# Changing an antibody Fv against L-dopachrome isomerase

The target was L-dopachrome isomerase from Clostridia.

Target sequence: MPFINVKISENLSDTQVDNIKSRLGKAISLIPGKSEAWLMVNIQDNCKLYFKGTNDKPTAFTDVSIFGSAAKSDCENLTAAVCDILSEEASVPSDRSYVKFKFSDKWGYDGYMF

Starting Fv, with its heavy chain (HC) and light chain (LC) each numbered sequentially: VH: DVQLQESGPGLVKPSQSLSLTCSVTGYSVSKAAALNWIRQFPGNKLEWMGYIYIRDVTGYNPSLKNRVSITRDTSKNQFFLKLNSVTAEDTARYYCTRDGVALDYWGQGTLVTVSA VL: DIVMTQSQKFMSTSVGDRVSITCKASQNIAGFVAWYQQKPGQSPKLLIYSASRRHTGVPDRFTGSGSGTDFTLTINNMKSEDLADYFCQQSLNGLLTFGAGTKLELK

Computed backbone of the complex, before any changes:
């Protein structure tokens, strides 16, 4: 039960959004026990993102929420994939991308808790 | 722009190992598109063998019973298939592919015959 | 193991026809389906991904539909260059399996 929330400064076409969503879907399996079958993705474009005081280059912040836990090495693999996907699909330099992880043992679905 | 090309021996003896190289241009083998090996048997059946992904994360078809390994050399922009203990049932055309949103780029394939 | 079944191995068709090729998954795979075209002597070519999304450069006459277990590739206004083998493929959980293929032939 993962959620990936992408905030990106660039305006994205529908094709770019679909490609990012699909490639993030394949990437989530880098976290053991997670798959696209339970993945939710949000992609918010045209964000006013400032990094190191500037907004003159493409910039992104990605929140990754995970039910349960994951090893740091698995998070490192997913971070690398997210940065490459956003660089290839949306021209965001990897040194202007943050990826943040949050883990929760409280996750609801269909009116119930897991 | 993205091109993949398989190379390797076309004939392998039973019980030996099959080794193939995929040379890639227009895309770095170190990036976040998975790089796969697919084979096609006589009669056209397609079988996925495995992938290598970012940070050398690999995944293999369980039906290959741990006979398969996939590695890469980023300095040559190549990735490799090794299949151990081959039999005549491993005779197939072997493709390397890139998995972006799906298998969007394929090599032309190389025929490998396993025969005594 | 997820089995992808293409029940029709051969289909006879004519230029201008509407042709529908079906694929059934052995379990619910949501929309994690791709379709490939393979012409004689060539490598497979991606047509459709995510069940219904056309790959860049694929003509509008190719459409994909379905969700869950039942999937269809439809060719509207069949052309002679569309005579090929067509394969469905599932990608649920990162393990890929292919259907056995459907060959389109002229009547």
């Amino acid at each position: 039960m993962p959620f990936i929330n992408v905030k990106i400064s660039e305006n994205l076409s529908d094709t770019q959004v679909d490609n990012i969503k699909s490639r993030l879907g394949k990437a989530i399996s880098l976290i053991p026990g997670k798959s696209e079958a339970w993945l939710m993705v949000n992609i918010q474009d045209n964000c006013k993102l400032y990094f190191k005081g500037t907004n003159d280059k493409p910039t992104a912040f990605t929140d990754v929420s995970i039910f349960g836990s994951a090893a740091k090495s698995d998070c490192e693999n997913l971070t690398a994939a997210v940065c490459d996907i956003l660089s290839e699909e949306a021209s965001v330099p990897s040194d202007r991308s943050y990826v943040k992880f949050k883990f929760s043992d409280k996750w609801g679905y269909d009116g119930y808790m897991f | 722009d993205v091109q993949l090309q398989e190379s390797g021996p076309g004939l392998v003896k039973p019980s030996q190992s099959l080794s193939l190289t995929c040379s890639v241009t227009g895309y770095s083998v170190s990036k976040a598109a998975a790089l796969n090996w697919i084979r096609q048997f006589p009669g056209n059946k397609l079988e996925w063998m495995g992938y290598i992904y970012i940070r050398d994360v690999t995944g293999y078809n369980p039906s290959l019973k741990n006979r398969v390994s996939i590695t890469r050399d980023t300095s040559k922009n190549q990735f490799f298939l090794k299949l151990n203990s081959v039999t005549a049932e491993d005779t197939a055309r072997y493709y390397c592919t890139r998995d972006g949103v799906a298998l969007d780029y394929w090599g032309q394939g190389t025929l490998v015959t396993v025969s005594a | 193991d997820i089995v992808m079944t293409q029940s029709q191995k051969f289909m006879s068709t004519s230029v201008g026809d509407r042709v529908s090729i079906t694929c059934k998954a052995s379990q619910n795979i949501a929309g994690f389906v791709a379709w490939y075209q393979q012409k004689p002597g060539q490598s497979p070519k991606l047509l459709i991904y995510s069940a219904s999304r056309r790959h860049t450069g694929v003509p509008d006459r190719f459409t994909g539909s379905g969700s869950g277990t039942d999937f269809t590739l439809t060719i509207n206004n069949m052309k002679s260059e569309d005579l090929a083998d067509y394969f469905c493929q599932q990608s649920l959980n990162g393990l890929l399996t292919f259907g056995a293929g459907t060959k389109l032939e002229l009547k």

Every structure and binding outcome described here was computed, and none was measured.

## Trial 1: HC R55D

Predicted affinity fell sharply when HC Arg55, in CDR-H2, became aspartate. Both side chains packed against target Asn77, and the variant even added contacts from HC Ile54 to Asn77 and from HC Val101 to target Arg23. However, a long, positive side chain had been replaced by a short, negative one near target Glu76. Lost reach and charge repulsion may both have played a part. The starting design remained the reference.

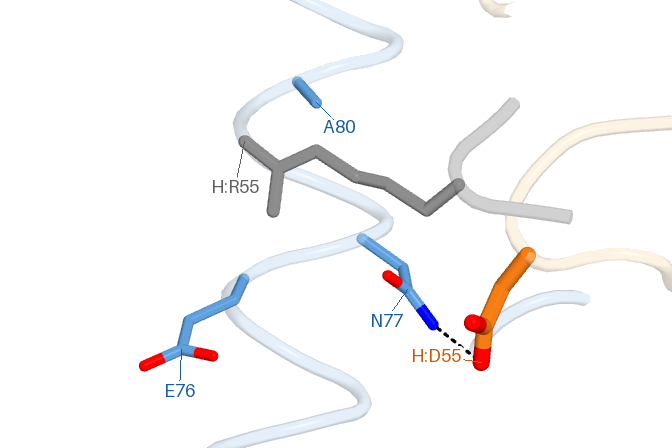
HC R55D beside target Glu76, Asn77 and Ala80, with the old side chain in gray, the new one in orange and target residues in blue. Throughout, dashed lines are the polar contacts of just the one model drawn; a bond that most other predictions lack is treated as absent in the text.

## Trial 2: LC S91D

With S91D in CDR-L3, predicted binding was essentially unchanged. LC Ser91 had only grazed target Lys26, whereas the aspartate formed a salt bridge with it. That lysine already had an acidic partner in HC Asp99, so another may have added too little to repay the cost of stripping water from a charged group. The change was not kept.

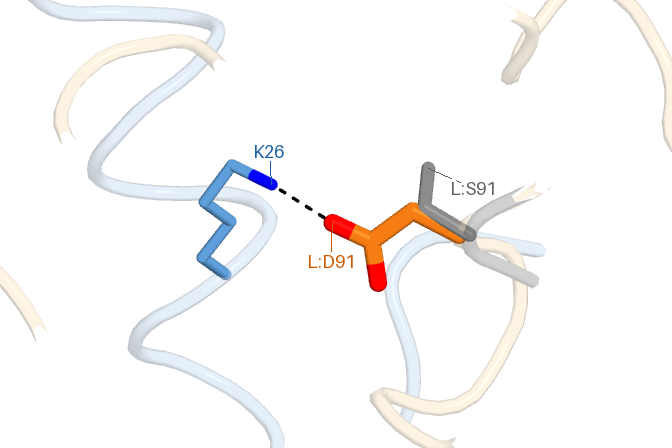
LC S91D shown with target Lys26.

## Trial 3: HC R55S

Serine in place of HC Arg55 was predicted to be deleterious. It traded the arginine's packing on target Asn77 for a hydrogen bond to the same residue, while HC Val101 shifted its contact from target Ser22 to Arg23. The setback was smaller than with aspartate, which suggested that removing arginine carried one cost and introducing a negative charge added another. Arg55 stayed.

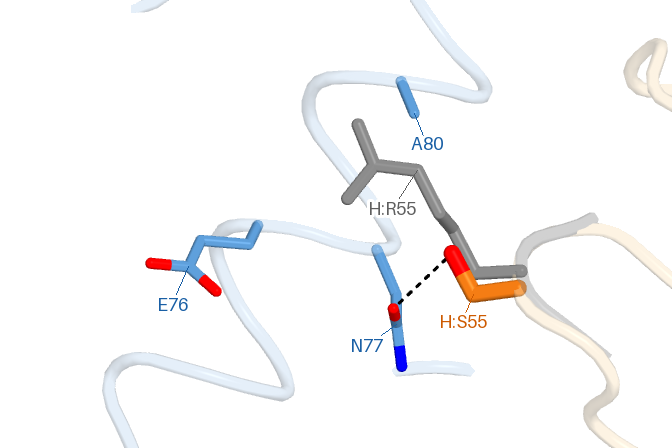
HC R55S with target Glu76, Asn77 and Ala80.

## Trial 4: HC R55V

Predicted affinity also decreased with valine at HC position 55. Valine still packed on target Asn77. Elsewhere, HC Tyr53 took over from HC Asp99 in packing against target Lys26, and HC Val101 reached target Arg23.

Acidic, polar and hydrophobic replacements had now all touched Asn77 without matching arginine. All were short and none was positive, so length, charge or both probably mattered. The reference stood.

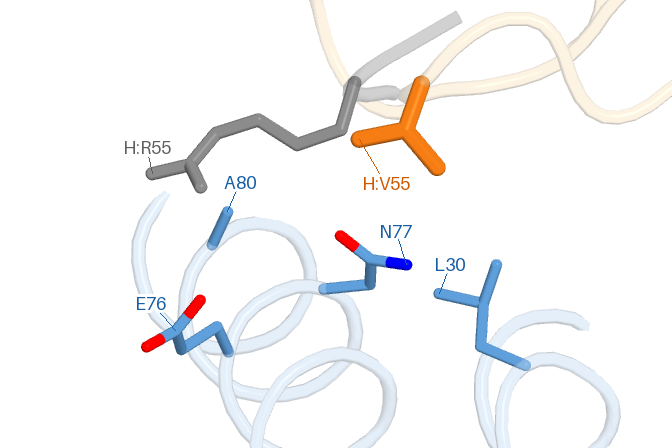
HC R55V among target Leu30, Glu76, Asn77 and Ala80.

## Trial 5: HC I54M

Changing HC Ile54 in CDR-H2 to methionine reduced predicted binding. Isoleucine had spanned a hydrophobic patch formed by target Leu30, Ala80 and Ala81, bridging neighboring helices. Methionine kept the alanines but let go of Leu30. HC Asp99 also stopped packing on target Lys26, and HC Val101 moved from target Ser22 to Arg23. A compact, branched side chain seemed to fit this patch better than a flexible, linear one, and isoleucine was retained.

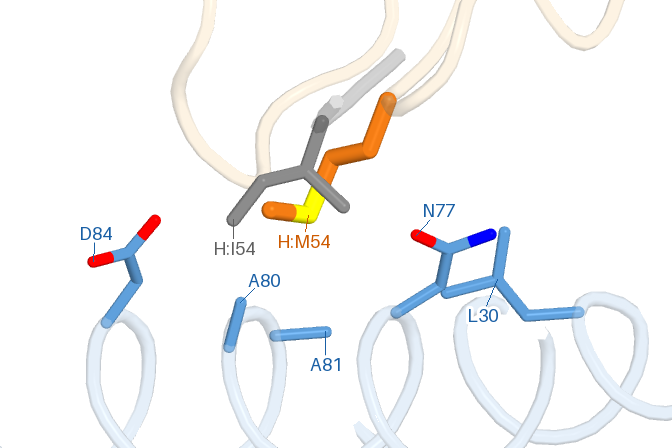
HC I54M with target Leu30, Asn77, Ala80, Ala81 and Asp84.

## Trial 6: HC Y53K

Lysine at HC position 53, also in CDR-H2, produced a large drop in predicted affinity. The tyrosine had rested against target Ala27 and Leu30. Lysine abandoned that packing for hydrogen bonds to target Ser29 and the backbone of target Lys26, and the backbone hydrogen bond from HC Ala32 to target Arg23 disappeared. The new polar contacts were apparently a poor substitute for a broad ring lying on a nonpolar surface. The change was discarded.

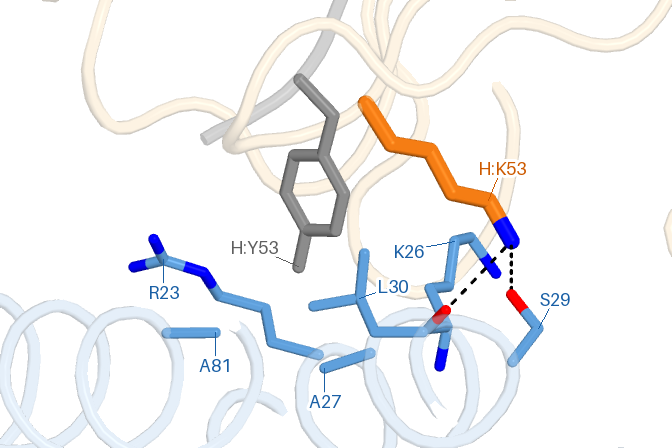
HC Y53K with target Arg23, Lys26, Ala27, Ser29, Leu30 and Ala81.

## Trial 7: HC A34L

Predicted affinity rose when HC Ala34, in CDR-H1, became leucine. Alanine had made no consistent contact with the target. Leucine packed against target Lys26, whose long hydrocarbon stem can accommodate a nonpolar neighbor, and the backbone of HC Val101 gained a hydrogen bond to the same lysine. These contacts may have helped, although the larger residue could also have acted by shaping or supporting the surrounding loops. The A34L design became the reference.

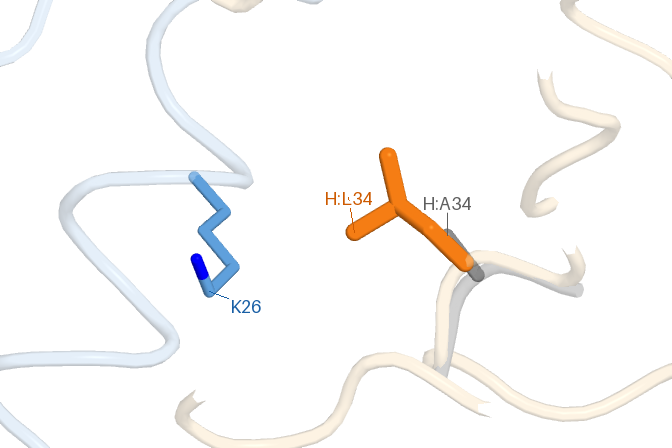
HC A34L next to target Lys26.

## Trial 8: LC R53K

Exchanging LC Arg53 in CDR-L2 for lysine was predicted to be neutral. Arginine had both packed on target Asp18 and formed a salt bridge with it, and lysine preserved only the salt bridge. Either positive side chain seemed adequate here. The backbone hydrogen bond from HC Val101 to target Lys26 was lost too, suggesting that it was not essential. The reference kept its arginine.

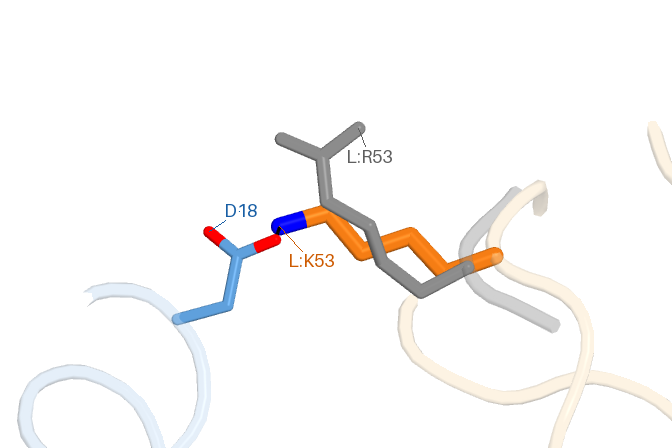
LC R53K opposite target Asp18.

## Trial 9: HC Y53L

Predicted binding was greatly reduced by leucine in place of HC Tyr53. Leucine still touched target Leu30 but no longer covered Ala27. HC Ile54 lost its own contact with Leu30, and HC Ala32 lost its backbone hydrogen bonds to target Arg23 and Asp84. New packing between LC Leu92 and target Ala37 did not make up the difference.

Hydrophobicity alone therefore seemed insufficient. Since both lysine and leucine disturbed Ala32, the tyrosine probably helped position its neighbors as well as covering the target. It stayed in place.

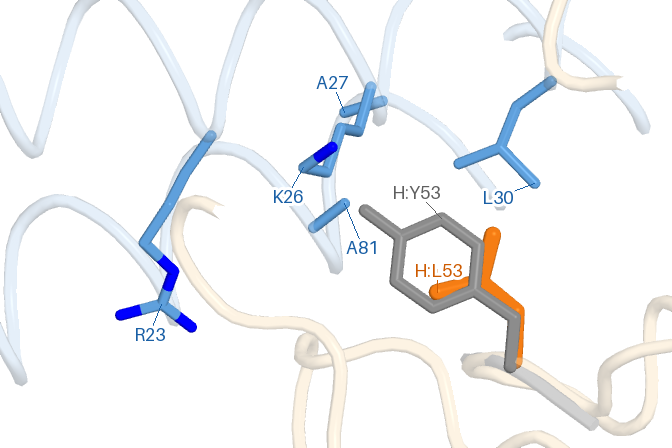
HC Y53L with target Arg23, Lys26, Ala27, Leu30 and Ala81.

## Trial 10: HC V101G

Removing the side chain of HC Val101, in CDR-H3, left predicted binding about the same. Valine had packed on target Asn19, Ser22 and Arg23, with its backbone hydrogen-bonded to Lys26. Glycine merely brushed Ser22 and Lys26.

Other contacts rearranged. HC Lys31 packed on target Glu88, and the framework residue LC Tyr49 moved its hydrogen bond from target Asn19 to Asp18, where it also replaced the packing of LC Arg53. Either these shifts compensated or the valine had contributed little. The change was not carried forward.

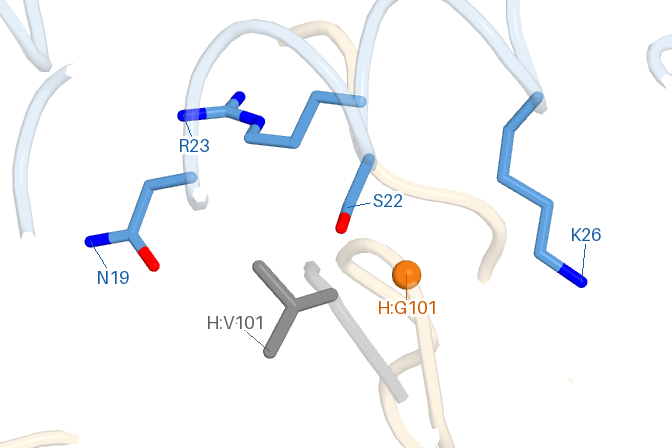
HC V101G with target Asn19, Ser22, Arg23 and Lys26.

## Trial 11: HC Y27N

Predicted affinity decreased when asparagine replaced HC Tyr27 in CDR-H1. The tyrosine had packed against target Glu88 and hydrogen-bonded to it, but the shorter asparagine made no lasting contact. The salt bridge between HC Lys31 and target Asp84 also went, as did the hydrogen bonds from HC Val101 to target Lys26 and from LC Tyr49 to target Asn19. Tyrosine's reach may have anchored this edge of the interface, and it was retained.

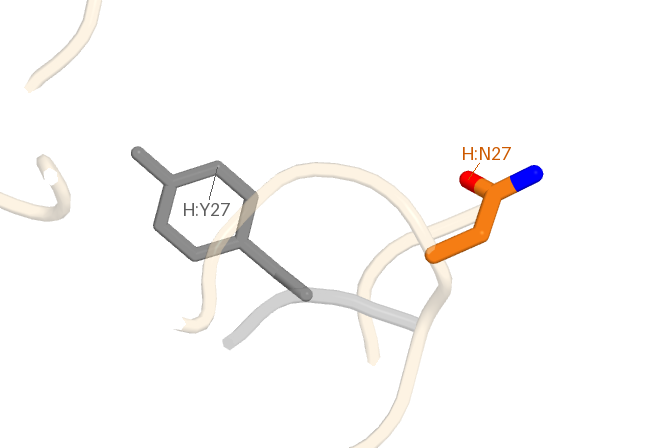
HC Y27N, with the old binder laid onto the new pose and no target residue close enough to be drawn.

## Trial 12: HC L34P

Proline in place of HC Leu34 was predicted to be neutral. The packing on target Lys26 vanished, along with the backbone hydrogen bond from HC Ala32 to target Asp84. LC Tyr49 left target Asn19 to pack on and hydrogen-bond with Asp18.

Proline thus kept pace with leucine without a steady target contact, so touching Lys26 was probably not the whole reason leucine had outperformed alanine. Both residues might favor a useful local shape, but the contacts did not settle this. Leucine remained in the reference.

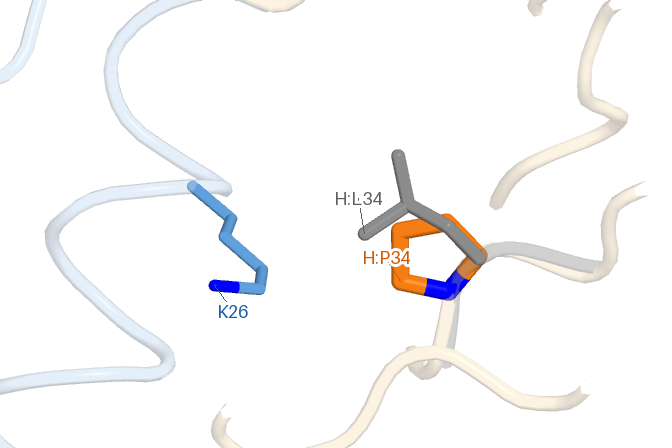
HC L34P shown with target Lys26.

## Trial 13: HC V101L

Enlarging HC Val101 to leucine was predicted to be deleterious. Leucine kept the packing on target Asn19 and the backbone hydrogen bond to Lys26, but lost Ser22 and Arg23. Farther away, HC Tyr27 came off target Glu88 and HC Lys31 lost its salt bridge to target Asp84, while HC Val57 gained a contact with target Asn77.

Given that glycine had been tolerated, the likely problem was excess bulk shifting the antibody on the target. Valine was kept.

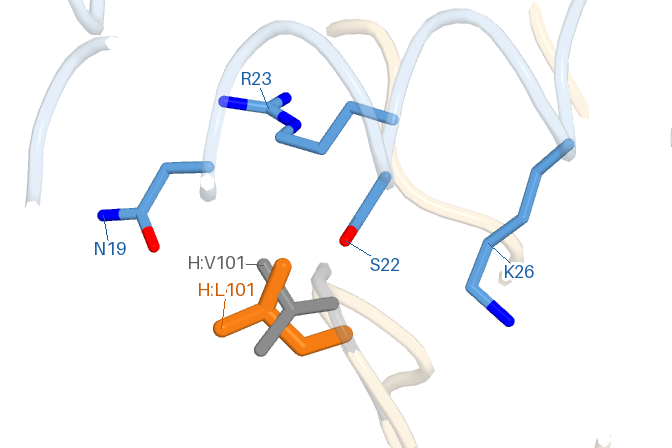
HC V101L with target Asn19, Ser22, Arg23 and Lys26.

## Trial 14: HC G100L

Predicted affinity increased with leucine at HC Gly100, in CDR-H3. Glycine had made only glancing contact with target Arg23 and Lys26, whereas leucine packed against Arg23. The gain came despite lost hydrogen bonds from HC Val101 to target Lys26 and from LC Tyr49 to target Asn19. Leucine may have covered the nonpolar part of the arginine, and replacing glycine may also have made the loop less flexible. This design, carrying A34L and G100L, became the reference.

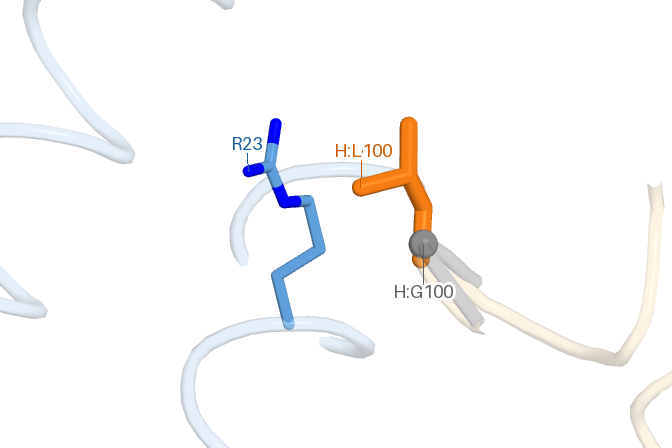
HC G100L beside target Arg23.

## Trial 15: LC R53K

On the new reference, changing LC Arg53 to lysine again left predicted binding unchanged. This time lysine preserved both the salt bridge and the packing with target Asp18. The outcome was the same with or without that packing, which pointed to the charge pair as the more relevant feature. The change was not adopted.

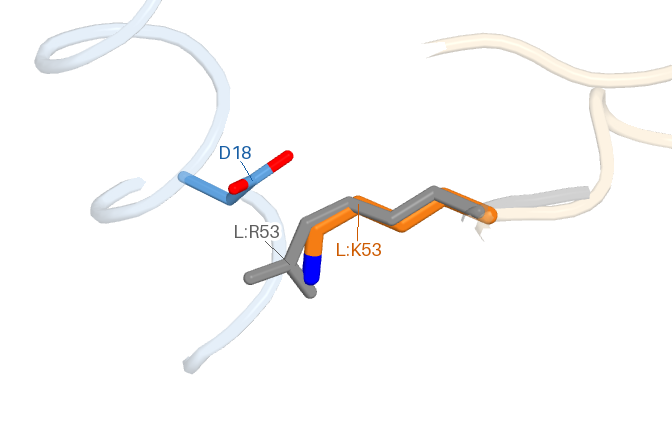
LC R53K with target Asp18.

## The resulting design

The best design overall carried HC A34L and HC G100L, with the LC unaltered. Its predicted binding was greatly improved over the start, and its interface was modelled with confidence.

Final sequence: VH: DVQLQESGPGLVKPSQSLSLTCSVTGYSVSKAALLNWIRQFPGNKLEWMGYIYIRDVTGYNPSLKNRVSITRDTSKNQFFLKLNSVTAEDTARYYCTRDLVALDYWGQGTLVTVSA VL: DIVMTQSQKFMSTSVGDRVSITCKASQNIAGFVAWYQQKPGQSPKLLIYSASRRHTGVPDRFTGSGSGTDFTLTINNMKSEDLADYFCQQSLNGLLTFGAGTKLELK

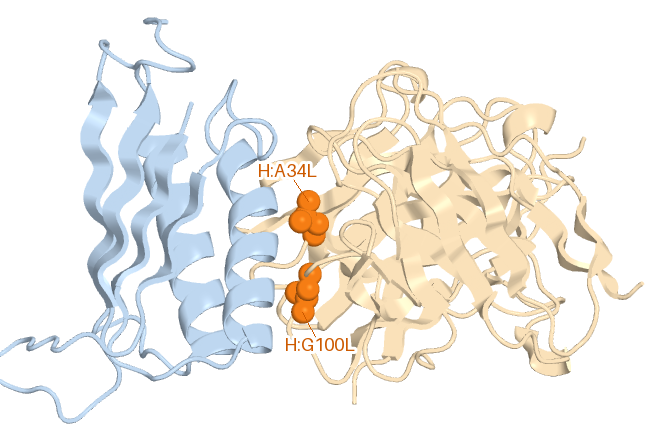
The whole final complex, with the target in pale blue, the binder in pale orange and the side chains that differ from the start as orange spheres.

## What this target wants from a binder

The predictions favored close shape matching on the target's helical face, particularly from CDR-H2. They preferred tyrosine at HC 53 over target Ala27 and Leu30, and a branched isoleucine at HC 54 across Leu30, Ala80 and Ala81. At HC 55 they favored a long, positive arginine, which in the final model lay along target Glu76, Asn77 and Ala80. HC Tyr27 supplied the reach to target Glu88.

Predicted gains came from replacing very small residues near target Arg23 and Lys26. Leucine was favored at HC 100, and leucine or proline at HC 34. HC 101 did best with valine or glycine, while LC 53 accepted either arginine or lysine opposite target Asp18. The salt bridge from HC Asp99 to target Lys26 and the backbone hydrogen bond from HC Ala32 to target Arg23 appeared in both the starting and final models, though neither binder position was varied.

The predictions argued against removing the rings at HC 27 and 53, using methionine at HC 54, adding bulk at HC 101, or placing a short side chain, especially an acidic one, at HC 55. An extra salt bridge from LC 91 brought no predicted benefit, and new hydrogen bonds at HC 53 and 55 did not make up for the side chains they replaced.